Our target is a bacterial protein, the type II secretion system protein GspG C-terminal domain-containing protein.

Here is the target sequence: MKMKQLALALLLISSLTACKAAEDAQKTIEEGAKLTTGQIDRAKVLSDLTQITGALATYRMQNEKYPDSLKDLNLSLNYPQDLEYDAKTGNVRSKTFPDL

And here is the starting antibody Fv, with each chain numbered sequentially: VH: QVQLTESGPGLVAPSQSLSITCTVSGFSLTKYFVHWVRQPPGKGLEWLVVILSNGSAYYNSALKSRLSISKDNSKSQVFLKMNSLQTDDTAMYYCARDLVMDYWGQGTTLTVSS VL: DIELTQSPATLSVTPGDSVSLSCRASQSLQFDLHWYQQKSHESPRLLIKYAYIPESGIPSRFSGSGSGTDFTLSINSVETEDFGMYFCQQNIGLEFTFGGGTKLEIK

Computed backbone of the complex, before any changes:
């Protein structure tokens, strides 16, 4: 590759990397804004909690203990950051909707 | 199509043992739990035992000393044994599938009569 | 041991009425509470799982609510085919238990 073609390729890669970083930052800001504005969907939180309830019951029966982390359940959750989990009791609650 | 079918002796004398079979089709016993649940005439449902996909079992603690469950995955069969039968063991016996009992058999009647 | 108390024991209603059946647990179940229907001479049928989720093919007049210790099965506009027994059931931990049932009967 000629020196000019290599330099152009490096510039294009750098630009694509910066665009992806900007896209990732925008997505993080949008997710944070949803959490701070109360845009967390109650129906999706309920779906998360019921899905977790079933997976915890199965895990407990198969392993005779609760998992150390909800990540061990391998679930695709809508709002994992909104959840508080107690591995000793298997209790899960939503920070936004504690009445659930 | 998911089906569960119970079969058993129908009538047994007190103090004897029961053996009943749940034959399943449309799903694998290596992937699903199976329960036994009984219902005395005119009364409610009483959970007896579950066998997990991996073969582990959990029993109703009040009946555990008299119950055993096993299965044959290749024959699609689950077996319940109950020892020391008494007249109050007279009931309809059902098998049911999975953690939340989404499919039930038609049941088999056991009468324990002296 | 977890106890489930269903109330009332019997509901006598006219078709078209709306009703609520109660199930109360002796300790928190979170969402691990399920509802079954049993018509005369039939096997139990799963209606509602995890307190809220209807099983496939269940009529929309059936709905569940509650969490923790207090749960409700609601039937909006009871139909003649709905008469029978209703059981709640829990499976938290290693134990499965049923409530005593509520009989829904024609008035």
């Amino acid at each position: 590759m000629k020196m000019k073609q290599l330099a152009l390729a490096l510039l294009l890669i750098s630009s694509l990397t910066a665009c992806k970083a900007a896209e990732d930052a925008q997505k993080t800001i949008e997710e944070g804004a949803k959490l701070t504005t109360g845009q967390i969907d109650r129906a999706k939180v309920l779906s998360d909690l019921t899905q977790i309830t079933g997976a915890l019951a199965t895990y407990r029966m198969q392993n005779e203990k609760y998992p150390d982390s909800l990540k061990d359940l391998n679930l695709s959750l809508n709002y994992p950051q909104d959840l508080e989990y107690d591995a000793k009791t298997g209790n899960v609650r939503s920070k936004t909707f504690p009445d659930l | 199509q998911v089906q569960l079918t119970e079969s058993g002796p129908g009538l047994v004398a007190p103090s004897q043992s029961l053996s009943i079979t749940c034959t399943v089709s449309g799903f694998s016993l290596t992937k699903y739990f199976v329960h036994w649940v009984r219902q005395p005439p005119g009364k409610g449902l009483e959970w007896l035992v579950v066998i997990l996909s991996n073969g582990s079992a959990y029993y109703n603690s009040a009946l555990k000393s008299r119950l055993s469950i096993s299965k044959d995955n290749s024959k699609s069969q689950v077996f319940l044994k109950m020892n020391s039968l008494q007249t109050d063991d007279t009931a309809m016996y059902y098998c049911a599938r999975d953690l939340v009992m989404d499919y039930w058999g038609q049941g088999t009647t056991l009468t324990v009569s002296s | 041991d977890i106890e489930l108390t269903q109330s009332p024991a019997t509901l006598s209603v006219t078709p078209g009425d709306s009703v609520s059946l109660s199930c109360r647990a002796s300790q928190s179940l979170q969402f691990d509470l399920h509802w079954y229907q049993q018509k005369s001479h039939e096997s139990p049928r799963l209606l509602i799982k995890y307190a809220y989720i209807p099983e496939s093919g269940i009529p929309s007049r059936f709905s569940g609510s509650g969490s923790g210790t207090d749960f409700t099965l609601s039937i909006n506009s009871v139909e003649t085919e709905d008469f029978g027994m209703y059981f709640c059931q829990q499976n938290i931990g290693l134990e499965f238990t049923f409530g005593g049932g509520t009989k829904l009967e024609i008035k």

All the structures and binding effects we discuss are computed estimates, and none has been tested by experiment.

We begin with light-chain L94T, in CDR-L3, where the leucine rests against the target's R60 and M61. The variant ranks worse than the starting design, which remains the parent, the design we build on. The model cannot place the variant reliably, so we have no new contacts to read. Plausibly threonine, shorter and more polar, covers the methionine less well.

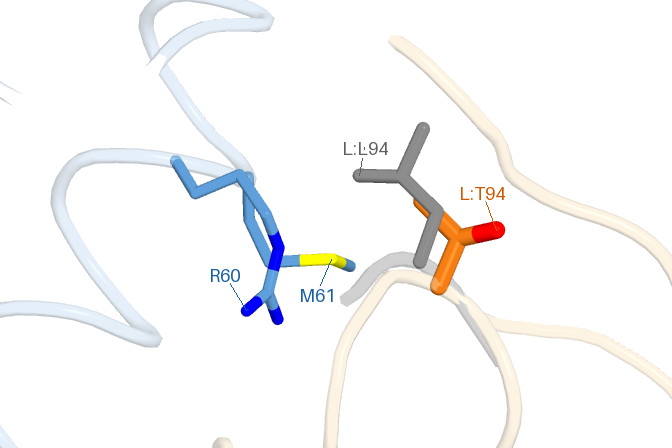
Light-chain L94T beside target R60 and M61, with the old side chain in gray, the new one in orange and target residues in blue. These views use one predicted model apiece and draw its polar contacts as dashes; only those that persist from model to model count as bonds in the text.

Next we pair heavy-chain Y58M with heavy-chain L99I. Y58, in CDR-H2, lies against target M61 and hydrogen-bonds to its backbone, while L99, in CDR-H3, only grazes target G54, A57, T58 and M61. The predicted effect is negative, and the binding arrangement is uncertain. Methionine lacks the tyrosine's hydroxyl, which may matter, but we cannot separate the two substitutions.

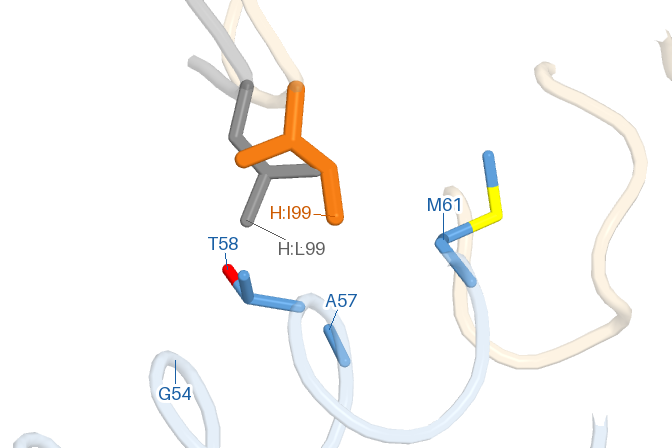
Heavy-chain L99I with target G54, A57, T58 and M61.

Now take heavy-chain Y58A together with light-chain F96I, in CDR-L3. Both original rings touch target M61, and the tyrosine also bonds to its backbone. This variant ranks far worse, with no dependable structure. A reasonable inference is that M61 loses much of its aromatic cover, though each ring's share is unknown.

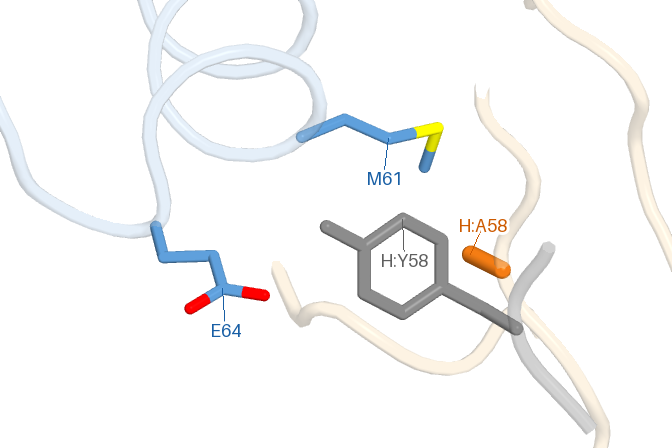
Heavy-chain Y58A with target M61 and E64.

What about light-chain F96H alone, exchanging the phenylalanine against target M61 for another ring? By the model, it is less likely to bind. Its contacts are unresolved, but histidine is smaller and more polar, and probably a poorer partner for a greasy methionine.

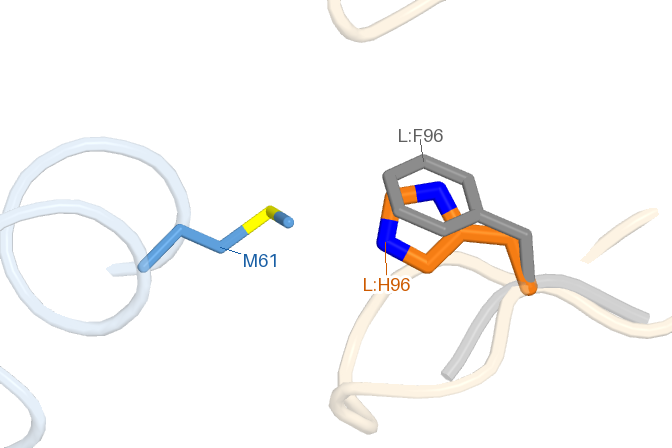
Light-chain F96H with target M61.

We move to CDR-L1 for light-chain F31Y. The phenylalanine lies across L46, L49, T50 and T53 on a target helix, and reaches L100 in a target loop. The ranking is about the same, so we keep the parent. Tyrosine touches the same residues, suggesting that the ring does the work and the hydroxyl is simply tolerated.

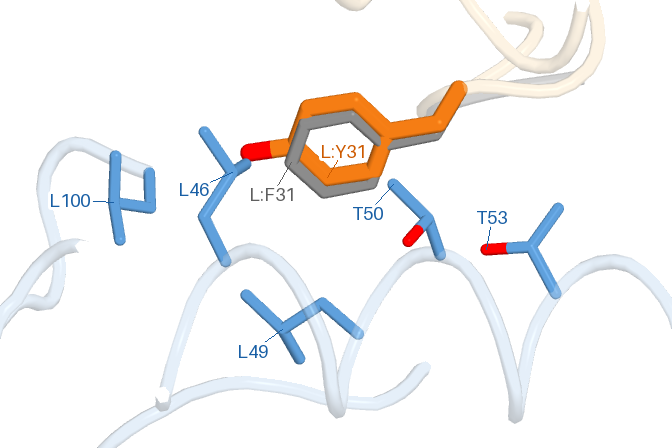
Light-chain F31Y with target L46, L49, T50, T53 and L100.

Consider light-chain F31N and F96T together. The first phenylalanine covers that leucine-rich patch, and the second meets target M61. The predicted effect is strongly negative, and the model settles on no clear complex. Small polar side chains probably leave both hydrophobic surfaces poorly covered, but we cannot apportion the loss.

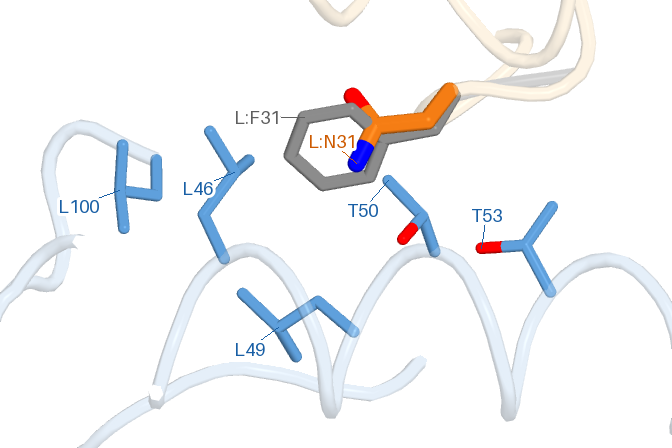
Light-chain F31N, laid onto the parent's pose, with target L46, L49, T50, T53 and L100.

Another variant combines heavy-chain L99I, where the leucine brushes the target helix around A57, with light-chain F31L, where the ring spans the leucine-rich patch. It ranks roughly level with the parent and is not carried forward. Light-chain L31 keeps only target L49, but heavy-chain I99 now sits against target A57, and light-chain S67 gains a hydrogen bond to the backbone of target D99. These gains may offset the lost ring, or leucine may be hydrophobic enough by itself.

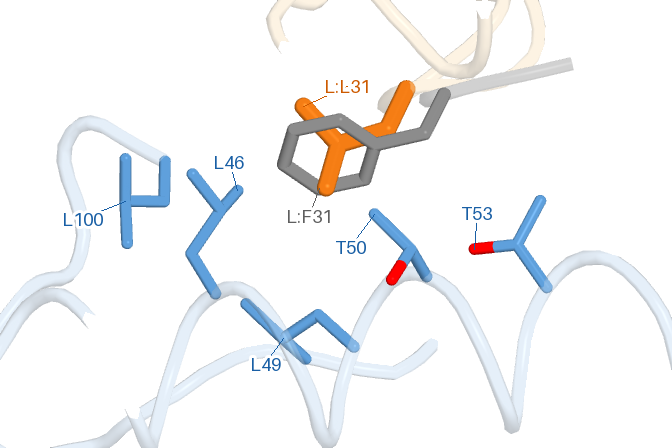
Light-chain F31L with target L46, L49, T50, T53 and L100.

Now light-chain F31S, a lone substitution of the same ring over the target's leucines and threonines. The model finds this variant much less likely to bind, and offers no trustworthy placement. Since tyrosine is tolerated here, as is leucine in its paired variant, the position seems to need a sizeable hydrophobic surface, which serine lacks.

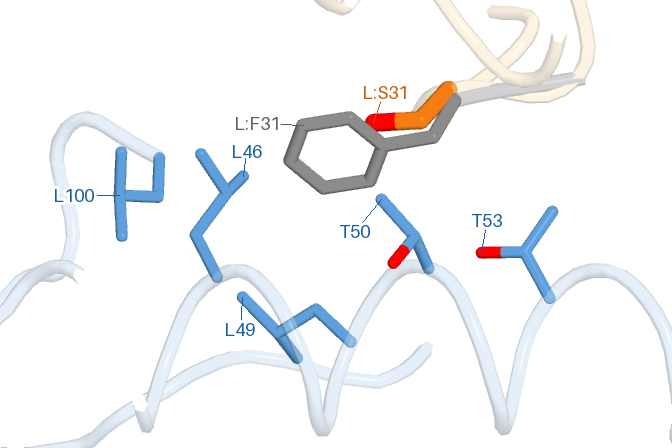
Light-chain F31S, laid onto the parent's pose, with target L46, L49, T50, T53 and L100.

We turn to light-chain Y50D with light-chain N91Y. The tyrosine, in CDR-L2, lies along target T50, T53 and G54, and the asparagine, in CDR-L3, just reaches target A57. The pair ranks far worse, and its geometry is unclear. Aspartate may put charge on an uncharged surface, the new tyrosine may crowd the helix, or both.

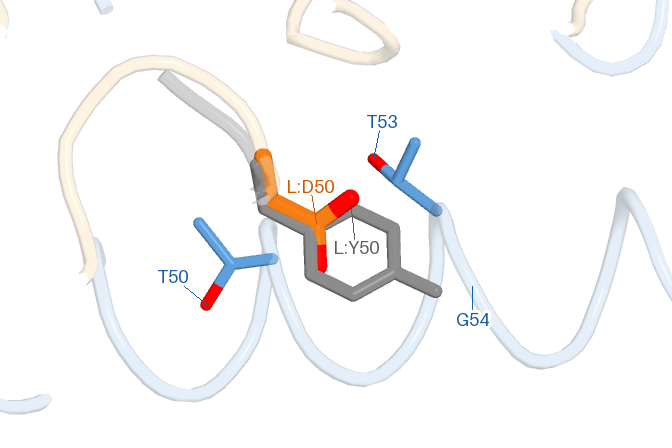
Light-chain Y50D, laid onto the parent's pose, with target T50, T53 and G54.

Then comes light-chain Q30N, in CDR-L1. The glutamine hydrogen-bonds to the backbone of G90 and V92 on a target strand, and both touches and bonds to target N91. Here the predicted effect is negative. We lack a reliable structure, but asparagine carries the same amide on a shorter arm, so it may not reach the strand.

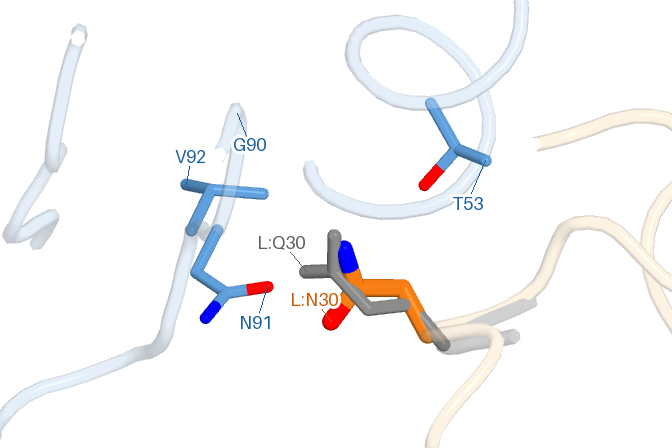
Light-chain Q30N with target T53, G90, N91 and V92.

With light-chain Y50R we revisit the ring over target T50, T53 and G54. The variant ranks worse, leaving the starting design as parent. Where the arginine would sit is uncertain. Glycine leaves an open spot on a helix, which a flat ring probably fills better than a flexible, charged side chain.

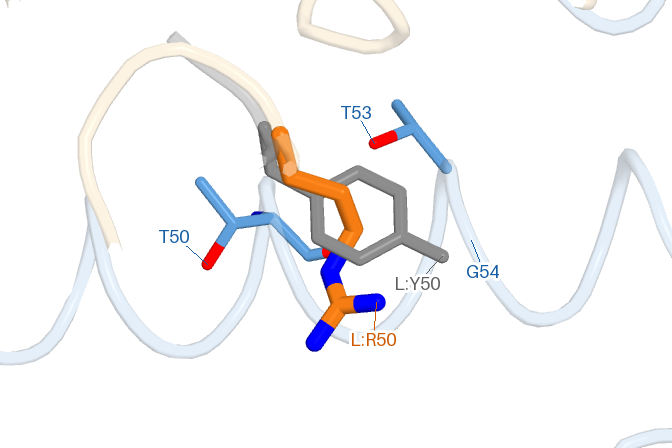
Light-chain Y50R with target T50, T53 and G54.

Now we combine heavy-chain L52T, in CDR-H2, with light-chain I92F, in CDR-L3. The leucine presses on target M61 and Q62, and the isoleucine skims target Y66. This variant ranks better and becomes the parent.

Heavy-chain T52 touches M61 and Q62 only lightly, but around it heavy-chain F33 meets M61, S53 hydrogen-bonds to Q62, and N54 rests on Q62. Light-chain F92 bonds through its backbone to target R60, while light-chain L94 loses M61. Perhaps the smaller threonine lets its neighbors approach the helix, although either substitution could be responsible for the gain.

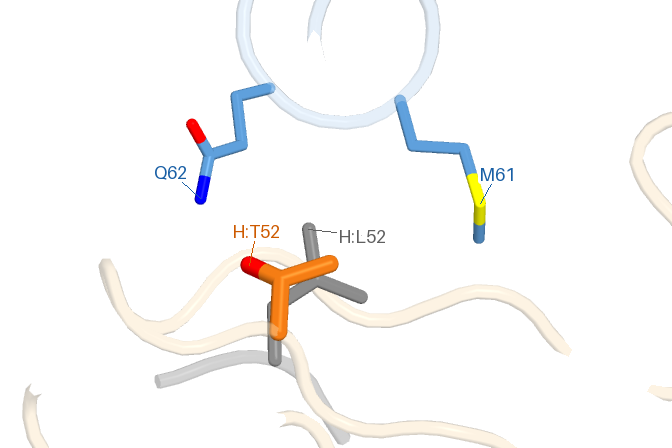
Heavy-chain L52T with target M61 and Q62.

On this parent we make heavy-chain S56N, at a CDR-H2 serine in faint contact with target M61. The predicted effect is positive, and the substitution is carried forward. The asparagine hydrogen-bonds to the backbone of target M61 and Q62, and the backbone of heavy-chain N54 gains a bond to Q62. Other bonds disappear: heavy-chain S53 to target Q62, light-chain Q30 to target G90, and light-chain F92 to target R60. The longer amide probably reaches free backbone groups at the end of the helix, and that seems to outweigh the losses.

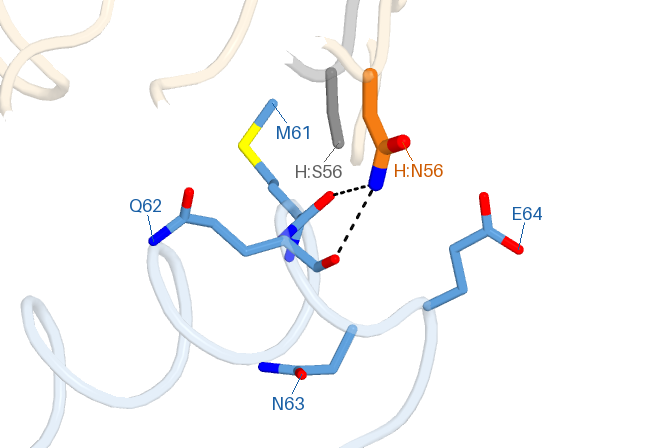
Heavy-chain S56N with target M61, Q62, N63 and E64.

Next is light-chain D32F, in CDR-L1, where the aspartate sits against target T53. By the model, binding is far less likely, and the parent stays. The phenylalanine still touches T53, and heavy-chain S53 regains its bond to target Q62. However, heavy-chain N54 loses its bonds to Q62, and light-chain F31 comes away from target T50. The ring may be too bulky here, shifting the whole antibody.

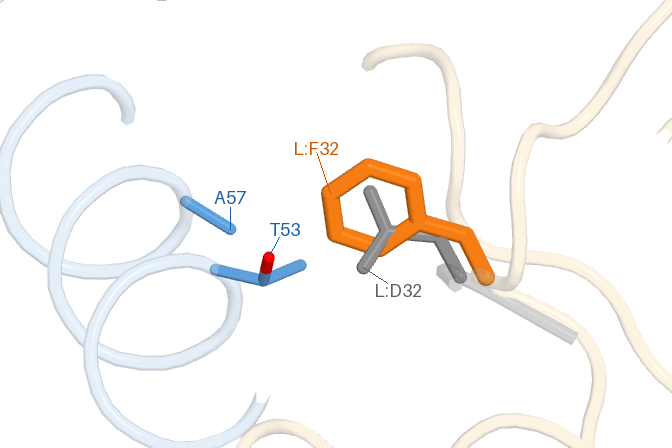
Light-chain D32F with target T53 and A57.

Light-chain D32A replaces that same aspartate against target T53. It ranks better, and we have a new parent. Alanine hardly reaches T53, but neighboring light-chain F31 now settles onto that threonine, and heavy-chain S53 bonds to target Q62 again. Given the phenylalanine result, small size is a likely advantage, and shedding a charge beside the helix may also help.

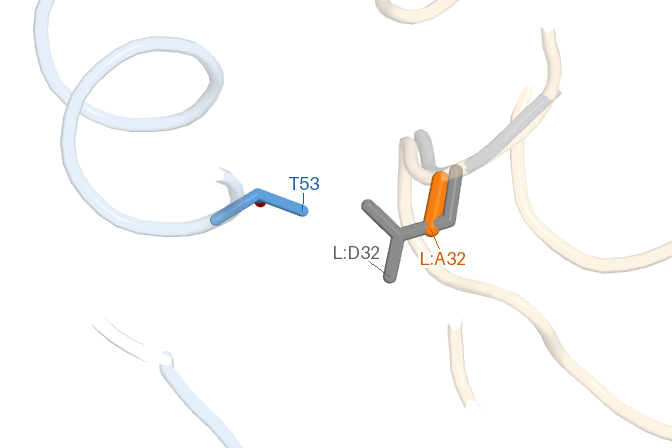
Light-chain D32A with target T53.

We return to CDR-H2 for heavy-chain Y58D, at the tyrosine that covers target M61 and bonds to its backbone. The predicted effect is negative, so the tyrosine stays. Aspartate makes only glancing contact with M61 and loses the hydrogen bond. Heavy-chain V50 picks up contact with M61, while the backbone of heavy-chain N54 loses its bond to target Q62. A short, charged side chain apparently replaces neither the ring nor its hydroxyl.

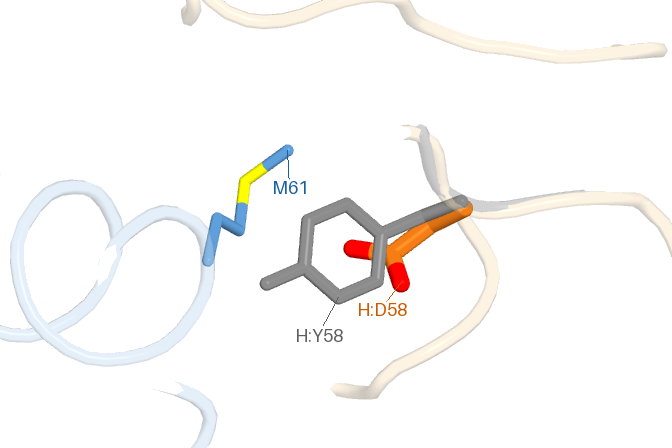
Heavy-chain Y58D with target M61, the parent laid onto the variant's pose.

The best design, then, carries heavy-chain L52T and S56N with light-chain D32A and I92F. It ranks far better than the starting design, and its interface is predicted with confidence.

Here is its sequence: VH: QVQLTESGPGLVAPSQSLSITCTVSGFSLTKYFVHWVRQPPGKGLEWLVVITSNGNAYYNSALKSRLSISKDNSKSQVFLKMNSLQTDDTAMYYCARDLVMDYWGQGTTLTVSS VL: DIELTQSPATLSVTPGDSVSLSCRASQSLQFALHWYQQKSHESPRLLIKYAYIPESGIPSRFSGSGSGTDFTLSINSVETEDFGMYFCQQNFGLEFTFGGGTKLEIK

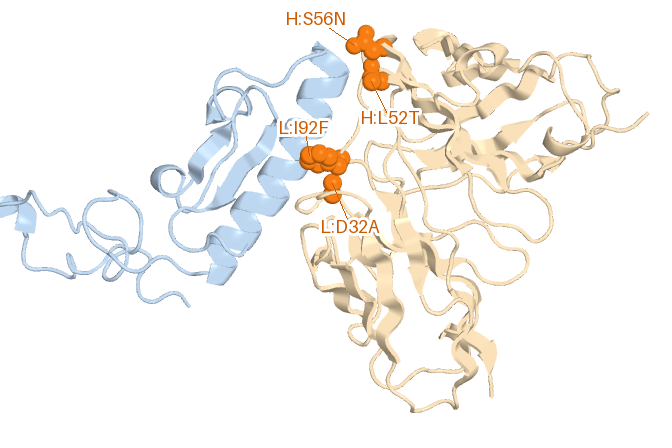
The final complex, with the target in pale blue, the binder in pale orange and side chains that differ from the start as orange spheres.

So what does this target want from a binder? Around target M61, the predictions favor aromatic cover from heavy-chain Y58 and light-chain F96, joined by heavy-chain F33. Every variant replacing either of the first two ranks worse. Beside that cover, they favor polar CDR-H2 residues, heavy-chain S53, N54 and N56, that hydrogen-bond to the end of the target helix. Heavy-chain T52 and light-chain F92 are favored as a pair, with their separate roles unknown.

Farther along the helix, the model prefers a large hydrophobic side chain at light-chain 31 for the leucine-rich patch, tyrosine at light-chain 50 over target G54, and a small alanine at light-chain 32. It also prefers glutamine at light-chain 30, long enough to reach the target strand, and leucine at light-chain 94, against target R60.

The predictions argue against small polar or charged replacements for the contacting rings, against shortening light-chain Q30, and against a bulky ring at light-chain 32. In short, they favor keeping the hydrophobic patches covered, giving the covering residues room, and offering hydrogen bonds where the target's backbone is exposed.